# Shaping a minibinder for a DUF6285 protein

The target is a DUF6285 domain-containing protein from Pseudomonadota.

Target sequence: MLDQPRGTDILTAVSWLLRETLMPLLSANAAFQARVAANAIDLVAREISFGETVEREALARLQALLGRDGALEDLEAELSGRIRRGELDLQSPGLADHLWQTTLDKMKIDQPTYASYRRTLEARAGQQQPQKED

Starting minibinder: KKKLKKKIKKLYERLEYYKNKYKNPLVKDYVKRRIIALSYIEFLVDIDFDEEKIEILIEIVESAIDSFFEN

Modelled complex:
């Protein structure tokens, strides 16, 4: 049918409608309800836009860390268990990088203010270390 | 480390307040996702992950709570 439409284009338009057109016409309580809906729509749009890439990249890092293949959920559970048992720690190659990147990816999808704070992170961390700088 | 845990505890308390204040299931979902994020951040605190990075993560979650409920 269409080579897109991206569901995200429709979701973005609905979020815009709620925020820019409807909220200013509504009472405070109703405007809050519209913003709640718009935030949920924006979340779904980010999940569609980034979800598969985030999962694929997380899986690849986990496979390298754990030395085996498996479903993402199984590898995440194994990683968590090995850390809690002390079998892996922040000195283990790649663990700190994986934990940081995984956290940023979760924030990108789940936290509506992530993009604003990402710019702040980059400004503060300009020449800041990965694990290799000292 | 105690300072970071104190900040996280205050955010849990705010989230619990909002969860109970609103009956909208989308609000409950929003709260749940912030609670899950804080649980992950607590894990990073427990393993002594980079404190400066943890503070940034806490600020991101706090901003999300402020933006959603207080704007």
């Amino acid at each position: 049918m269409l080579d897109q439409p991206r569901g995200t284009d429709i979701l973005t338009a609905v979020s815009w409608l709620l925020r820019e057109t409807l909220m200013p016409l509504l009472s405070a309580n109703a405007a809050f309800q519209a913003r709640v809906a718009a935030n949920a729509i924006d979340l779904v749009a980010r999940e569609i836009s980034f979800g598969e890439t985030v999962e694929r990249e997380a899986l690849a890092r986990l496979q390298a860390l754990l030395g085996r293949d498996g479903a993402l959920e199984d590898l995440e559970a194994e990683l968590s268990g090995r850390i809690r048992r002390g079998e892996l720690d922040l000195q283990s190659p790649g663990l700190a990088d994986h934990l940081w990147q995984t956290t940023l990816d979760k924030m990108k999808i789940d936290q509506p203010t992530y993009a604003s704070y990402r710019r702040t992170l980059e400004a503060r961390a300009g020449q800041q270390q990965p694990q290799k700088e000292d | 480390k105690k300072k970071l845990k104190k900040k996280i505890k205050k955010l849990y308390e705010r989230l619990e307040y909002y969860k109970n204040k609103y009956k909208n299931p989308l609000v409950k979902d929003y709260v749940k996702r912030r609670i899950i994020a804080l649980s992950y951040i607590e894990f990073l605190v427990d393993i002594d992950f980079d404190e400066e990075k943890i503070e940034i993560l806490i600020e991101i979650v706090e901003s999300a709570i402020d933006s959603f409920f207080e704007n």

All structures and binding effects described here are computed predictions, not measurements.

## Along binder helices 2 and 3

Judged against the starting sequence, the Tyr40→Gln mutant has a firmer predicted hold on the target. Both side chains rest against target Thr103 from helix 2, so the contacts alone do not explain the gain. A slimmer, flexible amide may suit this polar neighbor better than a ring. This mutant becomes the parent sequence, the baseline for comparison.

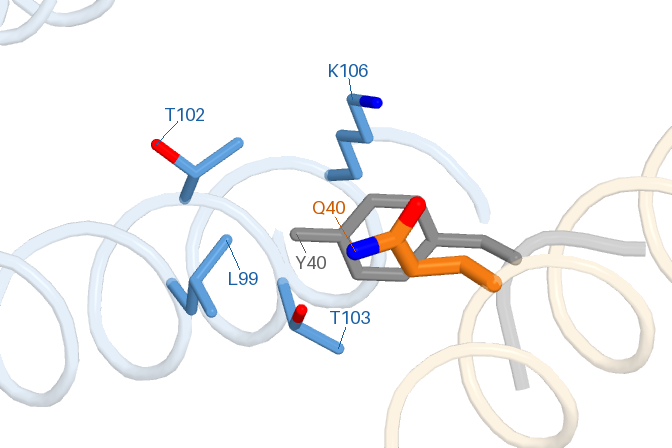
Tyr40→Gln near target Thr103 and Lys106, with the old side chain gray, the new one orange and target residues blue. In every panel, a dashed line is a polar contact in that particular model; a bond that most other predictions lack is treated as absent in the text.

For Phe68→Tyr, in helix 3, the computed verdict is an equivalent binder. Tyrosine keeps phenylalanine's contacts with target Val36 and Asn39 and its backbone hydrogen bond to Arg35, but loses touch with Phe32. The added hydroxyl brings no evident benefit, and Phe68 stays.

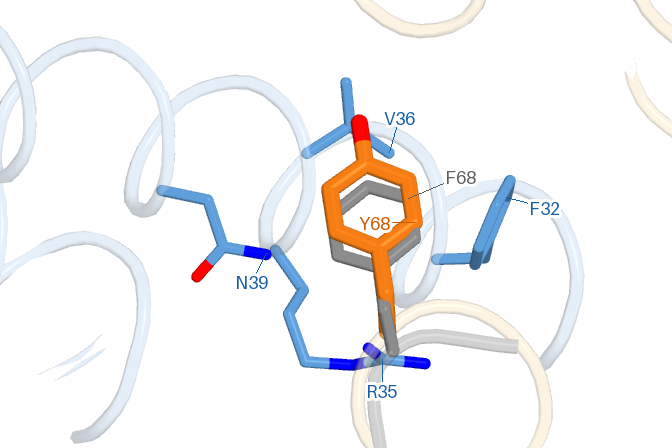
Phe68→Tyr beside target Phe32, Arg35, Val36 and Asn39.

Leu57→Ile is expected to weaken binding. Either isomer in helix 3 meets target Trp100, Thr103 and Met107, but the mutant loses other hydrophobic contacts, including that of binder Ile41 with target Met107. Branching closer to the backbone may disturb the surrounding fit. Leu57 is retained.

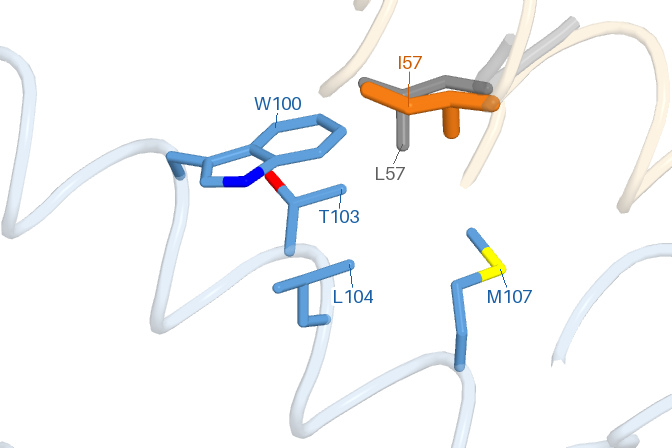
Leu57→Ile among target Trp100, Thr103, Leu104 and Met107.

Compared with the parent sequence, the Val61→Trp mutant holds the target more loosely in the model. Valine, also in helix 3, touches target Met107, whereas tryptophan lies against Gln111. Binder Ile41 loses Met107 too, suggesting that the large indole crowds a site suited to something compact. Val61 remains.

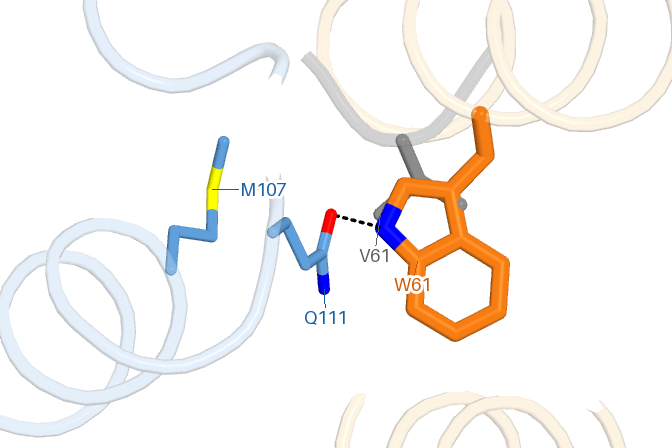
Val61→Trp with target Met107 and Gln111.

The predicted verdict on Leu44→Tyr, in helix 2, is an impaired binder. Leucine leans on target Leu99. Tyrosine keeps that contact and adds hydrogen bonds to Thr103 and the Leu99 backbone, yet binder Ile41, Phe43 and Ile47 each lose a hydrophobic partner. The new bonds apparently cannot repay that disruption, and the mutation is dropped.

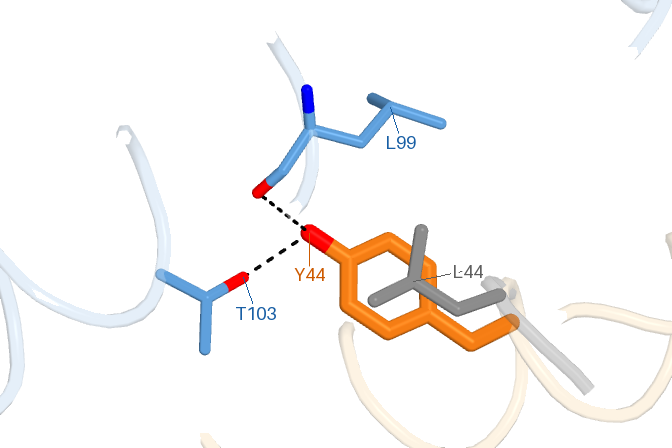
Leu44→Tyr next to target Leu99 and Thr103.

## The loop between the helices

Phe49→Tyr is expected to leave binding about as it is. Both rings reach from the binder's loop to target Leu90, Ala96 and Trp100. Tyrosine adds a hydrogen bond to the Ala96 backbone, but with no clear net gain the parent sequence keeps phenylalanine.

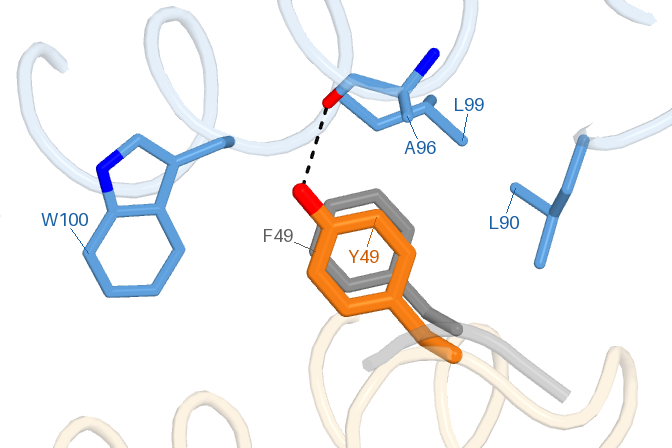
Phe49→Tyr among target Leu90, Ala96, Leu99 and Trp100.

Set against the parent sequence, the Phe49→Val mutant has a far looser predicted grip. Valine touches only target Leu90, giving up Ala96 and Trp100. It is probably too short to span this hydrophobic patch, and it is not adopted.

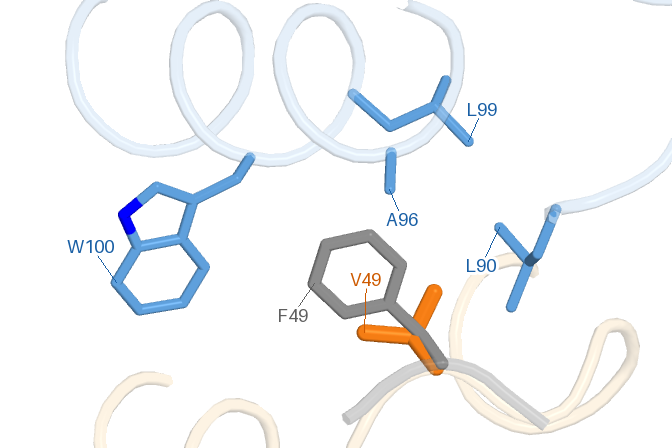
Phe49→Val with target Leu90, Ala96, Leu99 and Trp100.

For Phe49→Leu, the modelled result is a greatly impaired binder. Although longer than valine, leucine also reaches only target Leu90. Together, these substitutions suggest that the site needs the breadth of an aromatic ring, beyond simple hydrophobicity. Phe49 stays.

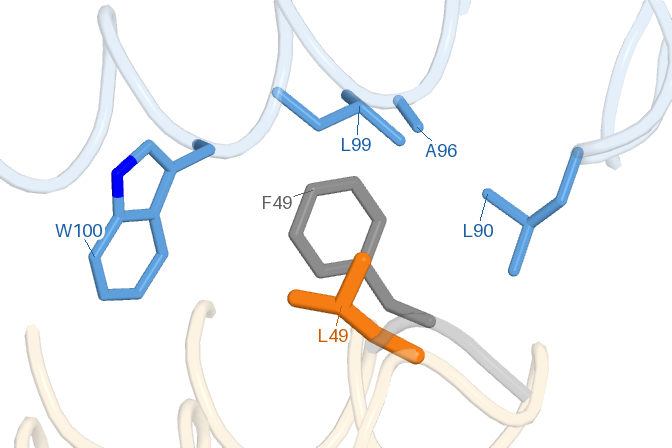
Phe49→Leu facing target Leu90, Ala96, Leu99 and Trp100.

## Helix 3 near target Gln111

Ile60→Lys is expected to reduce affinity. In the parent sequence, isoleucine nestles against target Met107, Gln111 and Tyr117, while lysine keeps only Met107. A flexible, charged chain is likely a poor substitute for a branched hydrocarbon here, so Ile60 is kept.

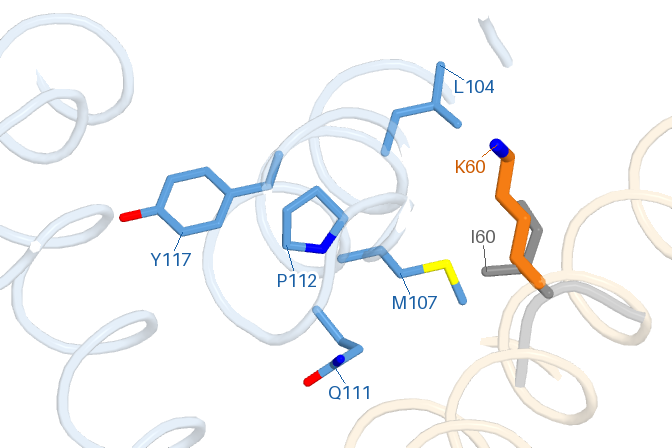
Ile60→Lys near target Met107, Gln111 and Tyr117.

Relative to the parent sequence, the Ala64→Thr mutant's computed hold is neither firmer nor looser. Threonine preserves alanine's contact with target Pro112 and forms hydrogen bonds to Gln111 and Thr113. Polar groups must give up water to make such bonds, which may cancel the benefit. Ala64 remains.

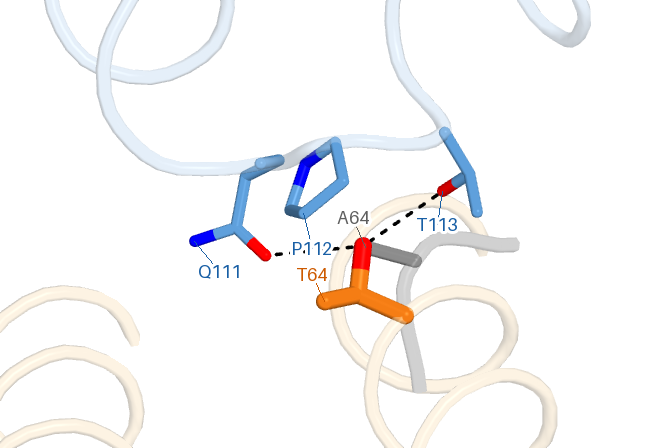
Ala64→Thr beside target Gln111, Pro112 and Thr113.

## The binding face of helix 2

The prediction for Leu44→Ala is a much poorer binder. The contact with target Leu99 disappears, and alanine finds no steady replacement. Its methyl group probably leaves a gap where leucine covered hydrophobic surface. The mutation is set aside.

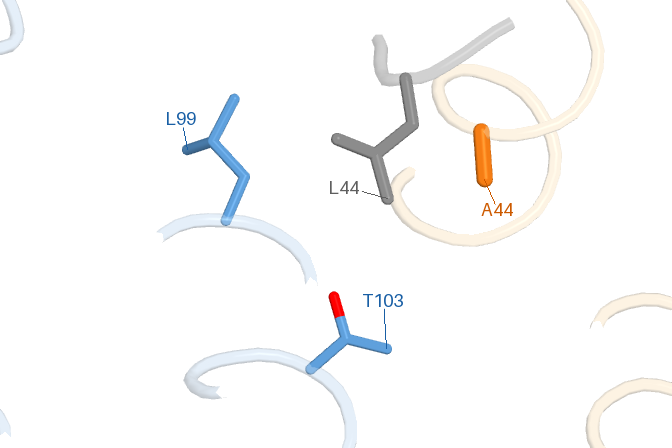
Leu44→Ala opposite target Leu99 and Thr103.

Arg33→Ser is expected to weaken binding sharply. Arginine lies along target Leu43 and forms salt bridges with Glu47 and Asp110, whereas serine makes no lasting contact. Both reach and positive charge are lost, and either could matter beside this acidic pair. Arg33 is retained.

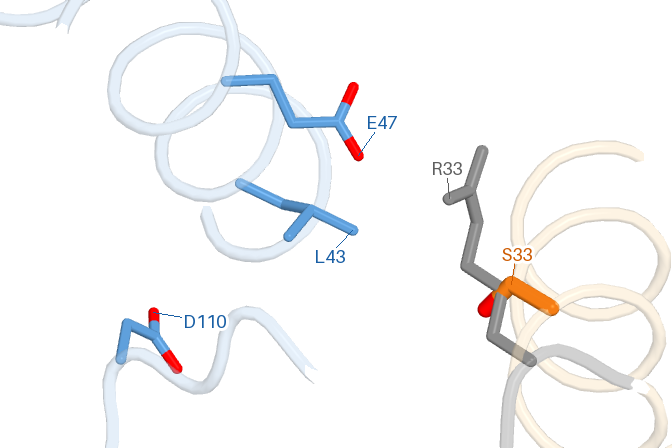
Arg33→Ser with target Leu43, Glu47 and Asp110.

Next to the parent sequence, the Leu44→Ile mutant has a much looser modelled hold. Isoleucine still touches target Leu99, but neighboring binder Phe43 no longer does. With larger, smaller and differently branched replacements all faring worse, leucine's particular shape seems important, and it stays.

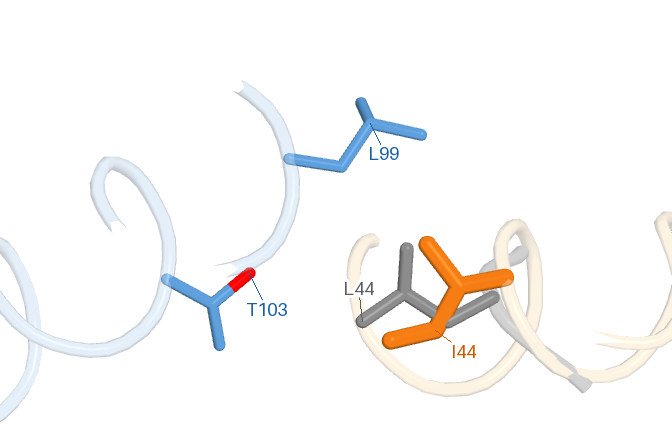
Leu44→Ile alongside target Leu99 and Thr103.

## Around target Thr113, Met107 and Ile83

For Ser67→Glu, near the end of helix 3, the computed verdict is an improved binder. Serine only grazes target Arg35 in the parent sequence. Glutamate makes a backbone hydrogen bond with Arg35 and rests against Thr113. Its extra length may explain the gain, as no salt bridge appears. This mutant, which also carries Gln40, becomes the parent sequence.

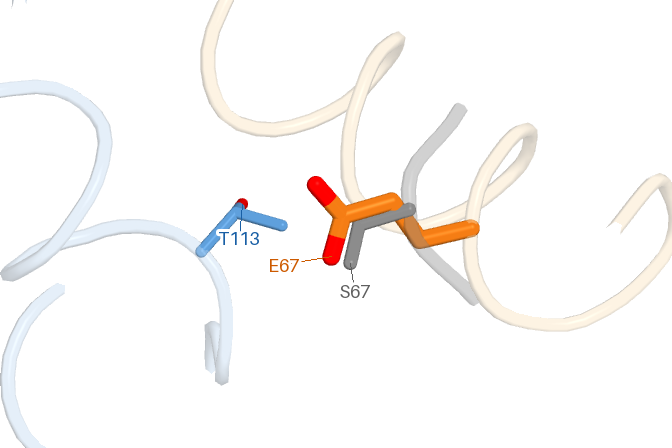
Ser67→Glu next to target Thr113.

Ala37→Ile is expected to lower affinity. Alanine, in helix 2, scarcely reaches target Met107 and Gln111, while isoleucine presses against Lys106, Met107 and Asp110. However, binder Tyr30 loses target Pro112, and binder Glu59 loses target Tyr117. The added bulk may shift the way the helices sit, and Ala37 is kept.

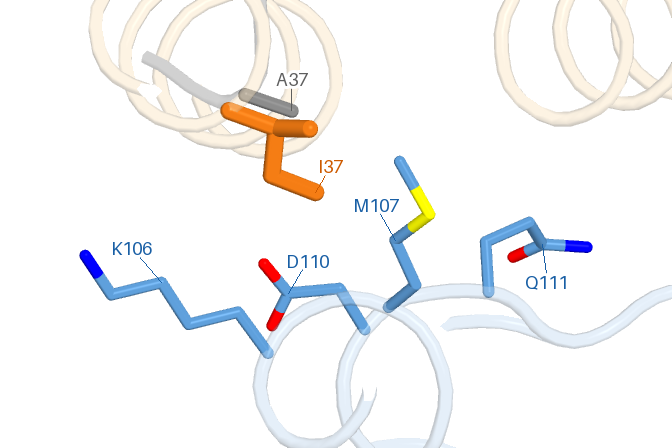
Ala37→Ile among target Lys106, Met107, Asp110 and Gln111.

Judged against the parent sequence, the Phe43→Leu mutant's predicted hold is far looser. Phenylalanine extends from helix 2 to target Ile83 and Leu99, but leucine merely brushes Ile83. The broad ring seems necessary to bridge the two, so Phe43 stays.

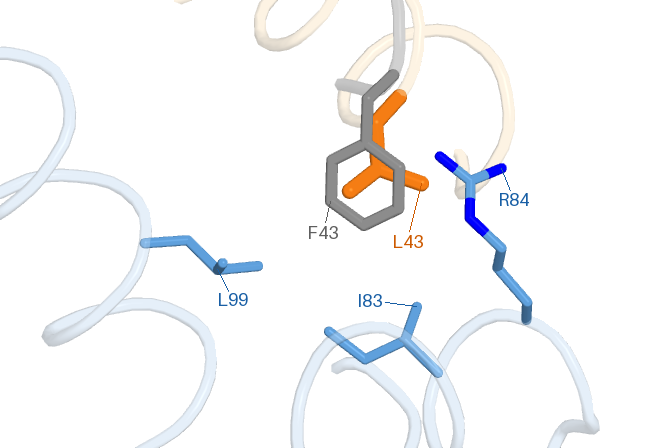
Phe43→Leu near target Ile83, Arg84 and Leu99.

## What the predictions favor for this target

The best design combines Tyr40→Gln and Ser67→Glu. It is predicted to bind far better than the starting sequence, with a confidently modelled interface in which Gln40 hydrogen-bonds to target Thr103.

Final minibinder: KKKLKKKIKKLYERLEYYKNKYKNPLVKDYVKRRIIALSQIEFLVDIDFDEEKIEILIEIVESAIDEFFEN

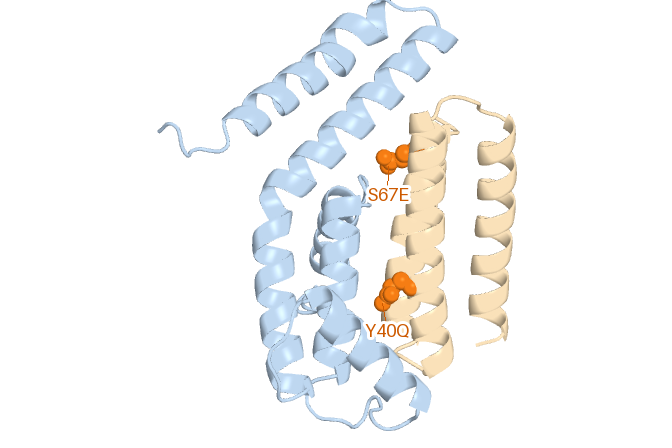
The final complex, with the target pale blue, the binder pale orange and the side chains that differ from the start as orange spheres.

The predictions favor close-fitting hydrophobic side chains over the target patch formed by Ile83, Leu90, Ala96, Leu99 and Trp100. The binder does best with phenylalanine at 43, leucine at 44 and an aromatic ring, phenylalanine or tyrosine, at 49. Around target Met107, the preference is for binder Leu57, Ile60 and Val61, with a small alanine at 37. Either phenylalanine or tyrosine serves at binder position 68, beside target Val36.

Among polar contacts, the models favor a long, positive side chain at binder position 33 facing target Glu47 and Asp110, glutamine at 40 by target Thr103, and glutamate at 67 by target Thr113.

The changes to avoid are shrinking binder residues 33, 43, 44 or 49, swapping leucine for isoleucine at 44 or 57, adding bulk at 37, 44 or 61, and placing lysine at 60. Extra hydrogen bonds do not guarantee better predicted binding, especially when hydrophobic contacts are lost alongside them.